# Varying an antibody against an alphaproteobacterial toxin

A surface that mixes charged and oily side chains poses a chemical problem: a binder has to cover the hydrophobic groups while compensating any charges it pulls away from water. The target here, a toxin from Alphaproteobacteria, presented such a surface across helices, strands and loops.

Target sequence: MTRKIFLRPEAEVDLASVWEYTVETWSRAQAERYLHDIGEVFLTLANFPELARLRPEFDPPVRIHTFRKHVIIYVFDDTTIEVIRVVHGRTNWAVYLATE

Starting antibody Fv: VH: QVQLVQSGAEVKKPGASVKVSCKASGYYFKVLAMHWVRQAPGQGLEWMGYIYPPLGIAKYAQNFQDRVTMTRDTSISTAYMELSRLRSDDTAVYYCARMAIEKGKKVGFFYWGQGTTVTVSS VL: DIVMSQSPSSLSASVGDRVTITCKSSQSIYSRFYGKNWLAWYQQKPGKSPKLLIYWASSLQSGVPDRFSGSGSGTDFTLTISSLQPEDFATYYCQQYYYPVTFGQGTKLEIK

Here is the predicted structure of the unmutated complex.
Amino acid sequence: MTRKIFLRPEAEVDLASVWEYTVETWSRAQAERYLHDIGEVFLTLANFPELARLRPEFDPPVRIHTFRKHVIIYVFDDTTIEVIRVVHGRTNWAVYLATE
Amino acid sequence: QVQLVQSGAEVKKPGASVKVSCKASGYYFKVLAMHWVRQAPGQGLEWMGYIYPPLGIAKYAQNFQDRVTMTRDTSISTAYMELSRLRSDDTAVYYCARMAIEKGKKVGFFYWGQGTTVTVSS
Amino acid sequence: DIVMSQSPSSLSASVGDRVTITCKSSQSIYSRFYGKNWLAWYQQKPGKSPKLLIYWASSLQSGVPDRFSGSGSGTDFTLTISSLQPEDFATYYCQQYYYPVTFGQGTKLEIK
Repeated sequence: MTRKIFLRPEAEVDLASVWEYTVETWSRAQAERYLHDIGEVFLTLANFPELARLRPEFDPPVRIHTFRKHVIIYVFDDTTIEVIRVVHGRTNWAVYLATE
Repeated sequence: QVQLVQSGAEVKKPGASVKVSCKASGYYFKVLAMHWVRQAPGQGLEWMGYIYPPLGIAKYAQNFQDRVTMTRDTSISTAYMELSRLRSDDTAVYYCARMAIEKGKKVGFFYWGQGTTVTVSS
Repeated sequence: DIVMSQSPSSLSASVGDRVTITCKSSQSIYSRFYGKNWLAWYQQKPGKSPKLLIYWASSLQSGVPDRFSGSGSGTDFTLTISSLQPEDFATYYCQQYYYPVTFGQGTKLEIK
């Protein structure tokens, strides 16, 4: 049974930013392709959510998967894969996961 | 100007289905989810779910999970909400709503459709 | 699901009064990724779509009078109207959009 994908508000905004940056830098066609490719990664993670190990050093614990220039931060349960963030790999995202 | 325009009022019998449309206009169909919220007469706002148009990803509120389907047609910037196995307590105004973004930051549901009244009666 | 408990359910007040409406979430709705509470307040008048007043718990939406203010963090949030005007009699809803979306049950503000 394939898990359903849930985009947290932060991840939704991240995807809008990825699209906008890609359009400005390359083209609308490239942005649509890249977003589609990210969607395919979400489907892969929905089927194989343990591809990335659980990172207990973060609060809450999360899983982190790298795709090209971006890092996908997610959690899952029996029914849902929850996409928390989609951030550029050069972003200092780990600091926000480790501290409050 | 961004506008969300919904389909017209519907009268249905129990057991039927209803499909409400919501067309976005005034700028490009954004890469943000379209949400659906209903309000029964004299009652509060009840979130039903969303559809994320670029990828067709939908998330439903638990109590609608088995009866609701949310879809989109990106070529005409339109989202759809279909509710099946209707009962009298599904009588409500159904809204589509979308969040705004200002410089990469969400600002809640700024954009609302005008509402679609669905009446379910024998 | 995150339950939003709004208080009071209804309130009678006079023009010029200061009004406070509270909203409590069953768990924290603070996003440390953005440093924001994913909490909004809406005003709704009969027969109309809801109108966004406040987002991120305390940010005033453009075009909303500054007699409206929001405060709070984590689980406890407040909407304040500093001096009621005749056009402020409506129903008010809090709403979390952290995971995924839930509304408070509403507060009906009526003229005394």

Residues are numbered sequentially along each chain, without an antibody numbering scheme. All structures and binding differences came from computer evaluation of predicted interfaces, and none was measured. Each candidate was built on and compared with the parent, meaning the best design up to that point.

1. Heavy-chain P54L was scored, and the predicted verdict was a gain. This CDR-H2 position rested against target Leu35 both before and after. Leucine may have fitted that hydrophobic neighbour better, or freed the loop from proline's constraint. The change was carried forward.

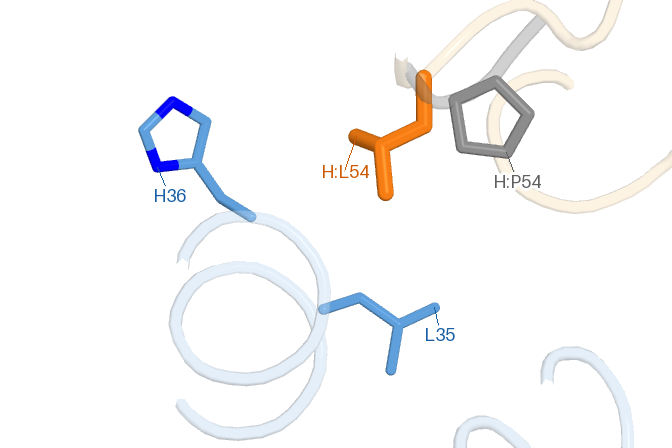
Heavy-chain P54L near target Leu35 and His36, with the old side chain gray, the new one orange and target residues blue. Throughout, dashed lines are the polar contacts of just the one model drawn; the text goes by what most predictions agree on, which may be fewer bonds.

2. With light-chain Y34F, the binder was predicted to hold the target less firmly. Either ring in CDR-L1 covered target Glu10 and Val13, so the local contacts did not explain the loss. Elsewhere, packing against target Trp19 and Leu7 diminished, and light-chain Arg32 lost its hydrogen bond to the backbone of target Asp59. The parent was retained.

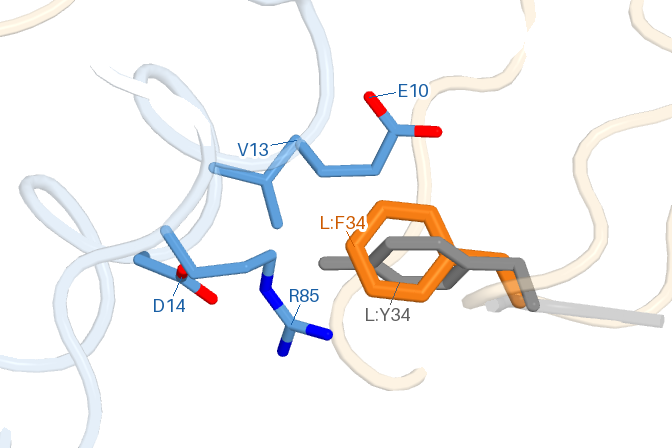
Light-chain Y34F near target Glu10, Val13, Asp14 and Arg85.

3. Introducing heavy-chain Y52K and I57V sharply lowered the predicted affinity. In the parent's CDR-H2, Tyr52 lay against target Leu7 and Leu15, and Ile57 against target Ile5 and Leu7. The candidate could not be placed reliably and was dropped. Putting a charge among leucines was a plausible cause, although the two changes were not separated.

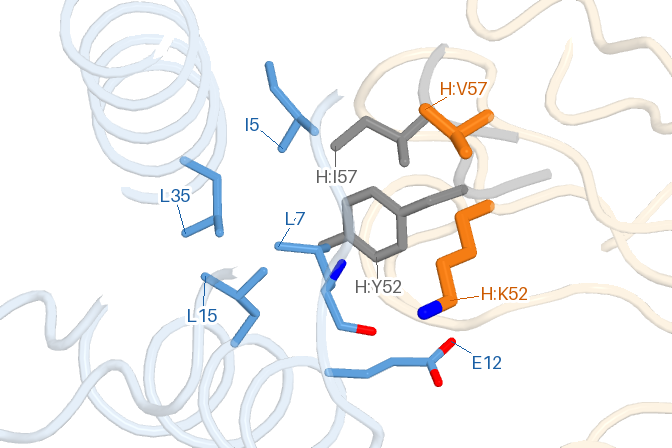
Heavy-chain Y52K and I57V near target Ile5, Leu7, Glu12 and Leu15.

4. When introduced together, heavy-chain Y28Q and Y50F severely impaired modelled binding. Tyr28 in CDR-H1 had contacted target Trp19, Arg28 and Glu32, while Tyr50 in CDR-H2 had hydrogen-bonded to the backbone of target Leu7. No trustworthy binding geometry emerged. Losing the first residue's ring or the second's hydroxyl could have been responsible, and neither change was kept.

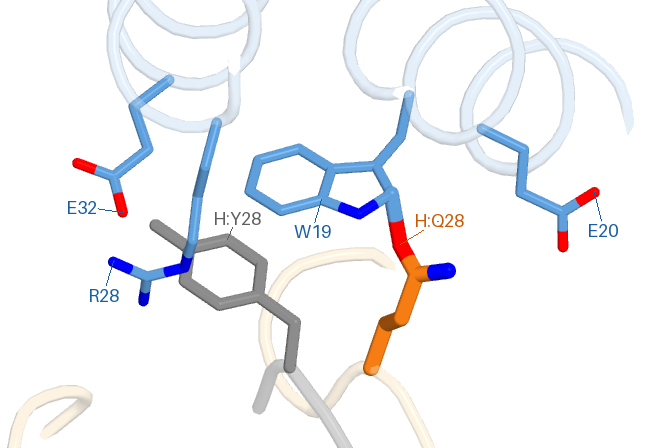
Heavy-chain Y28Q near target Trp19, Glu20, Arg28 and Glu32.

5. The affinity of the heavy-chain L32F candidate was estimated to be higher than the parent's. Leucine in CDR-H1 had only grazed target Ala16, whereas phenylalanine packed against it. Alanine's small side chain leaves room on a helix surface, and the larger ring probably filled that space. This candidate became the parent.

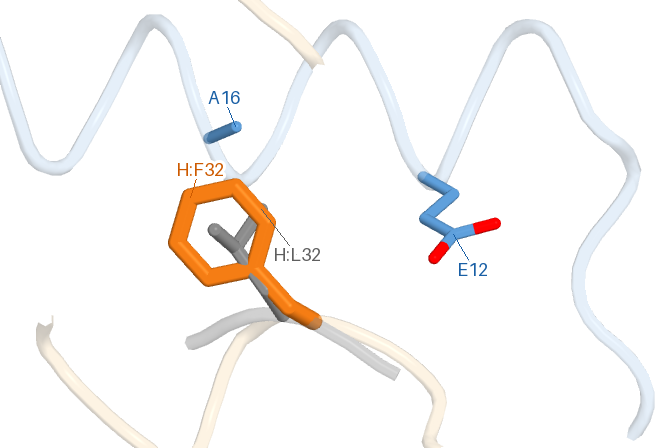
Heavy-chain L32F near target Glu12 and Ala16.

6. Once heavy-chain K105V and light-chain Y98D were introduced, the computed verdict was a large impairment. The CDR-H3 lysine had made no lasting contact, and valine only brushed target Val13. In CDR-L3, aspartate gave up tyrosine's hydrogen bond to target Arg8 and most of its packing on target Pro9. The binder also shifted, losing hydrogen bonds to target Glu10 and Glu12. A new negative charge near these glutamates seemed the likelier culprit, and the pair was discarded.

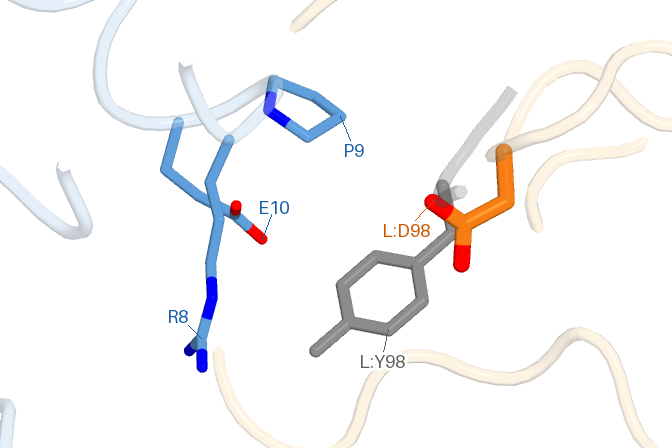
Light-chain Y98D near target Arg8, Pro9 and Glu10.

7. Scoring heavy-chain V31Y with L55I returned a large predicted loss. Val31 in CDR-H1 had touched target Trp19 and Leu35, and Leu55 in CDR-H2 had sat against target Gly39, Phe42 and Leu43. Tyrosine may have been too bulky, or isoleucine's branching awkward, but the modelled complex was too uncertain to tell. The parent stood.

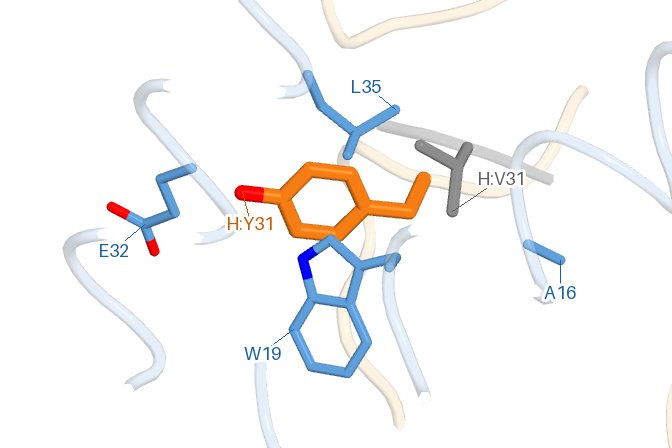
Heavy-chain V31Y near target Ala16, Trp19, Glu32 and Leu35.

8. With heavy-chain Y50F and K106T, the binder was expected to hold the target about as firmly as before. Threonine in CDR-H3 gave up lysine's salt bridge to target Glu12 and its contact with target Val13. Meanwhile, phenylalanine in CDR-H2 settled against target Phe6, which tyrosine had scarcely reached in this parent. The effects may have cancelled, or both may have been small. Neither change was adopted.

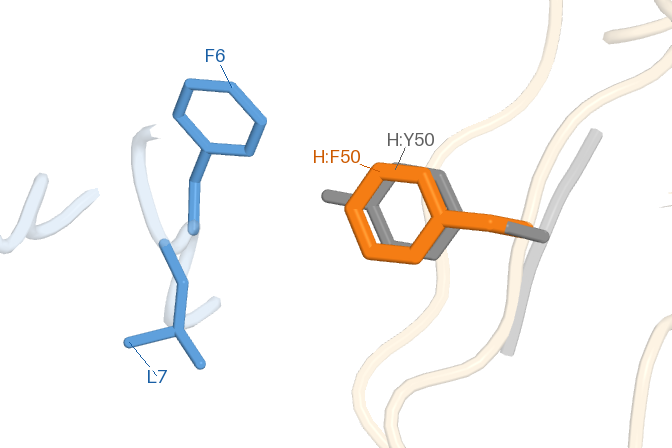
Heavy-chain Y50F near target Phe6 and Leu7.

9. Introducing heavy-chain A33K and I101H greatly lowered the computed affinity. Lysine in CDR-H1 kept alanine's backbone hydrogen bond to target Glu12, and added a salt bridge to it and a hydrogen bond to the backbone of target Leu7. Histidine in CDR-H3 met target Val13 and Ala16, as isoleucine had. These contacts did not account for the loss, though crowding or the cost of burying polar groups might have. The pair was rejected.

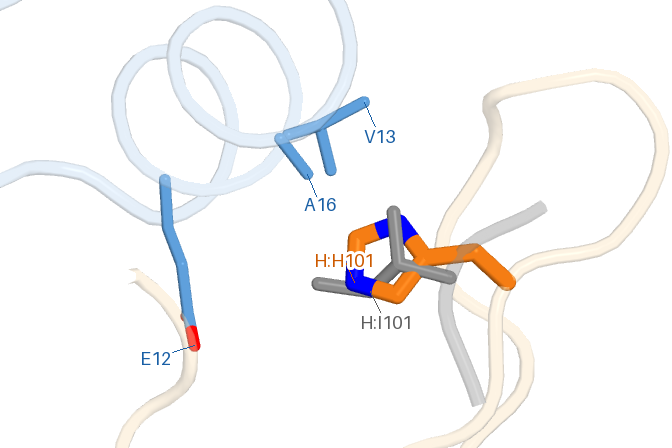
Heavy-chain I101H near target Glu12, Val13 and Ala16.

10. When placed in the parent, heavy-chain Y28L and K105S badly impaired predicted binding. Heavy-chain Tyr28 had leaned on target Trp19 and Glu32, whereas heavy-chain Lys105 had no regular partner. The candidate found no dependable orientation and was set aside. Suspicion fell on the missing aromatic ring, though this pairing could not establish that.

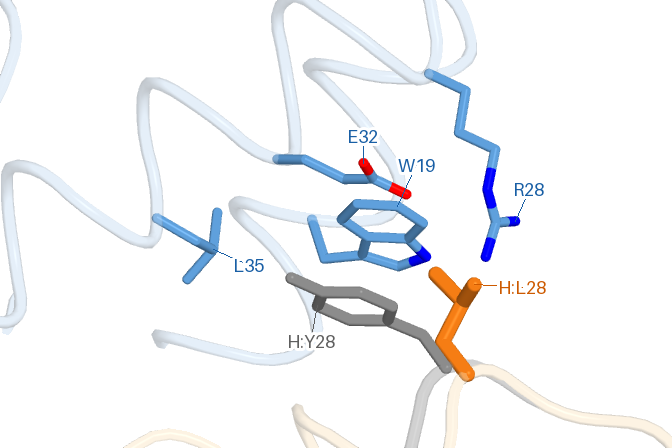
Heavy-chain Y28L, laid onto the parent's pose, near target Trp19, Arg28, Glu32 and Leu35.

11. The candidate carrying heavy-chain L55I and light-chain F33L had a lower estimated affinity than the parent. Isoleucine still met target Gly39 and Phe42, exchanging target Leu43 for Ile5. The CDR-L1 phenylalanine had spread across target Arg85, Tyr96 and Leu97, but leucine made only glancing contacts. That patch probably suited a broad, flat ring. Neither change went forward.

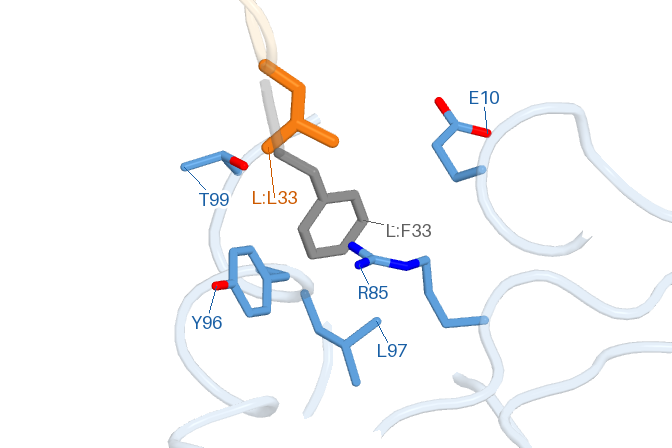
Light-chain F33L near target Glu10, Arg85, Tyr96 and Leu97.

12. For heavy-chain I57V with light-chain Y34F, the predicted verdict was improvement. The shorter valine loosened contact with target Ile5, and phenylalanine preserved the packing on target Glu10 and Val13, so the contacts offered no clear reason. Light-chain Y34F alone had fared worse in candidate 2, suggesting that the valine or the newer parent made the difference. Both changes were carried forward.

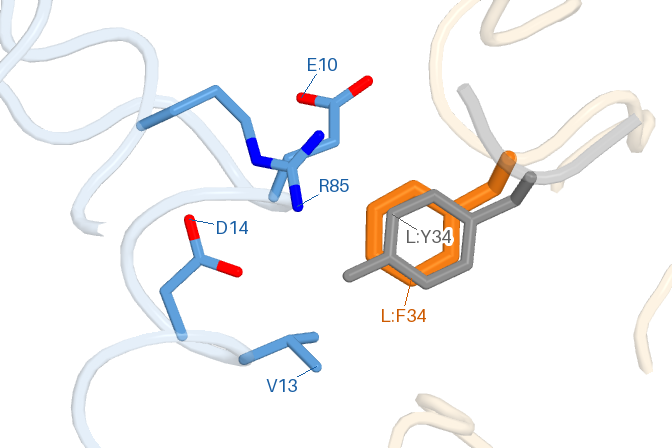
Light-chain Y34F beside target Glu10, Val13, Asp14 and Arg85.

13. Light-chain S31N and R32S were scored together, giving a predicted loss. In CDR-L1, Ser31 had hydrogen-bonded to target Glu10, while Arg32 had bonded to the backbone of target Asp59 and formed a salt bridge with target Glu100. Their replacements made only faint contact. Losing these polar links probably mattered, since one polar side chain rarely reproduces another's reach and geometry. The parent was kept.

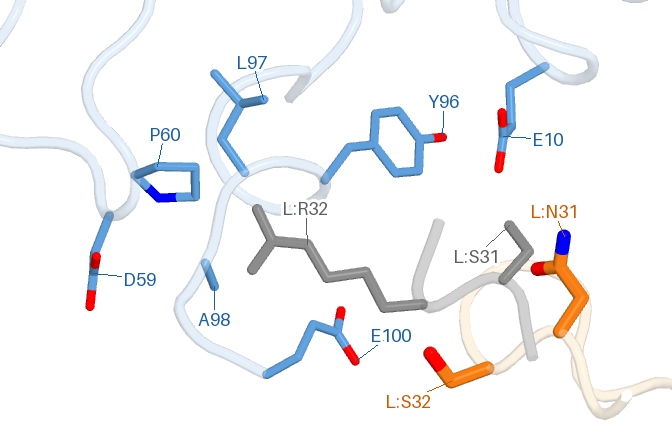
Light-chain S31N and R32S near target Glu10, Asp59, Tyr96 and Glu100.

14. With heavy-chain Y28L alone, the binder was predicted to hold the target far less firmly. Removing the tyrosine that lay against target Trp19 and Glu32 again left no convincing arrangement of the complex, and this time no second change shared the blame. Hydrophobicity alone was apparently insufficient, perhaps because leucine lacks the reach and flat face of a ring. Tyrosine stayed.

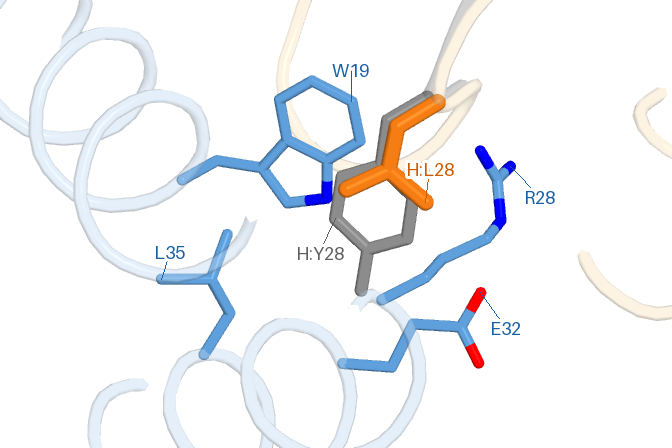
Heavy-chain Y28L near target Trp19, Arg28, Glu32 and Leu35.

15. Introducing heavy-chain I101L and K106L lowered the modelled affinity. In CDR-H3, Ile101 had touched target Glu12, Val13 and Ala16, but its replacement reached only Val13. Heavy-chain Leu106 kept contact with target Val13 and lost the salt bridge to Glu12. Because candidate 8 had shed that bridge without a net penalty, the altered shape at position 101 seemed the likelier cause. The pair was dropped.

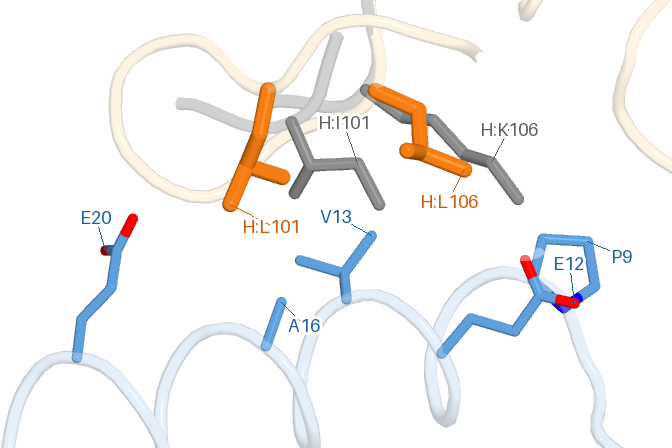
Heavy-chain I101L and K106L near target Pro9, Glu12, Val13 and Ala16.

16. When combined, heavy-chain Y52F and light-chain Y98R impaired predicted binding. Phenylalanine retained target Leu7 and Leu15 but no longer touched Glu12. Arginine replaced tyrosine's packing on target Pro9 and Glu10, and its hydrogen bond to the latter, with a salt bridge to that glutamate. It also approached target Arg8, where repulsion may have offset the attraction. Either change could have contributed, and neither was retained.

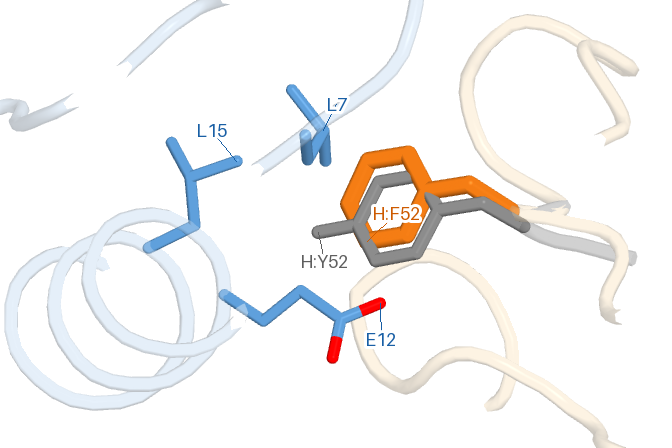
Heavy-chain Y52F near target Leu7, Glu12 and Leu15.

17. The affinity of the light-chain W38Y candidate was estimated to be close to the parent's. Tyrosine in CDR-L1 kept tryptophan's contact with target Pro9 and exchanged packing on target Glu10 for a hydrogen bond. The binder moved, gaining polar links to target Glu32 while losing some packing on target Phe6 and Glu12. These trades appeared to balance, and the parent remained.

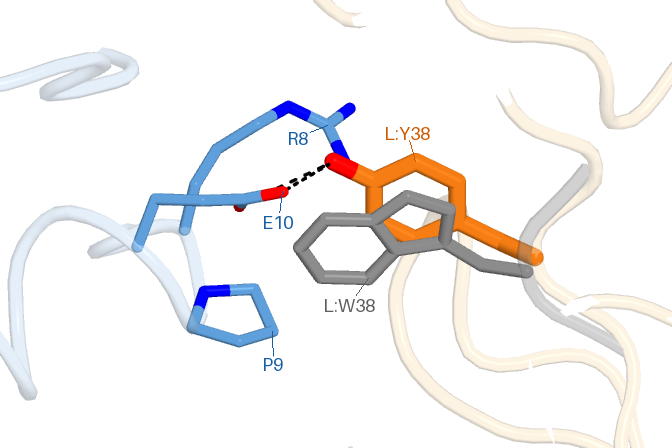
Light-chain W38Y, with the parent laid onto the new pose, near target Arg8, Pro9 and Glu10.

18. Once heavy-chain A33S and K106P were introduced, the computed verdict was improvement. Serine in CDR-H1 kept the backbone hydrogen bond to target Glu12 and added another through its hydroxyl. Proline in CDR-H3 surrendered the salt bridge to that glutamate but still covered target Val13, and heavy-chain Ala58 gained a backbone hydrogen bond to target Lys4. A compact donor may have suited the glutamate, and proline may have stiffened its loop, but neither was tested alone. Both were kept.

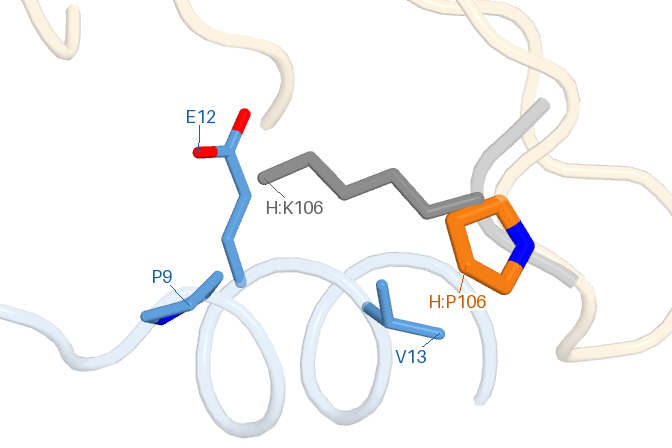
Heavy-chain K106P near target Pro9, Glu12 and Val13.

Candidate 18 was the best design overall, with a confidently modelled interface and far better predicted binding than the start. It carried heavy-chain L32F, A33S, P54L, I57V and K106P, together with light-chain Y34F.

Final sequence: VH: QVQLVQSGAEVKKPGASVKVSCKASGYYFKVFSMHWVRQAPGQGLEWMGYIYPLLGVAKYAQNFQDRVTMTRDTSISTAYMELSRLRSDDTAVYYCARMAIEKGKPVGFFYWGQGTTVTVSS VL: DIVMSQSPSSLSASVGDRVTITCKSSQSIYSRFFGKNWLAWYQQKPGKSPKLLIYWASSLQSGVPDRFSGSGSGTDFTLTISSLQPEDFATYYCQQYYYPVTFGQGTKLEIK

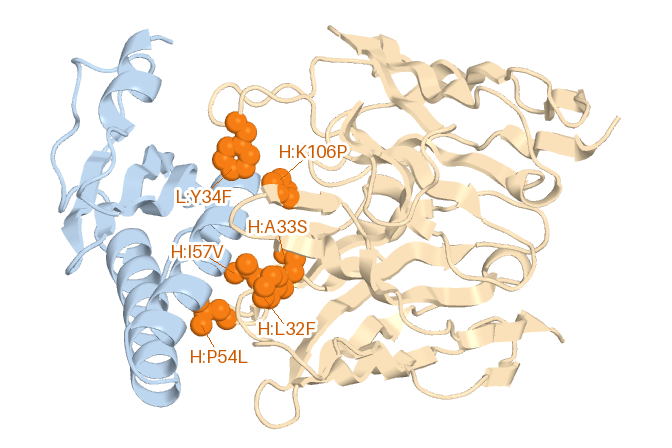
The final complex, with the target pale blue, the binder pale orange and side chains that differ from the start as orange spheres.

On the heavy chain, the predictions favored aromatic and aliphatic cover for the target's hydrophobic residues. Tyr28 lay against target Trp19, Phe32 against target Ala16, and Tyr52 against target Leu7 and Leu15. Heavy-chain Leu55 covered target Gly39 and Phe42, heavy-chain Ile101 covered target Val13 and Ala16, and leucine was preferred to proline at heavy-chain position 54. Around target Glu12, the favored combination was a small hydrogen-bond donor at heavy-chain position 33 with proline at 106, and it needed no salt bridge.

On the light chain, the predictions favored Phe33 across the patch around target Tyr96 and Leu97. They also favored surrounding target Glu10 with rings at light-chain positions 34, 38 and 98, and with hydrogen bonds from light-chain Ser31 and Tyr98. Tyrosine served about as well as tryptophan at position 38.

The clearest change to avoid was removing the ring of heavy-chain Tyr28. With less certainty, because the changes came in pairs, the predictions also disfavored bulk at heavy-chain position 31, replacing light-chain Ser31 and Arg32, and placing charges at heavy-chain positions 33 and 52 or light-chain position 98, even where a new salt bridge formed.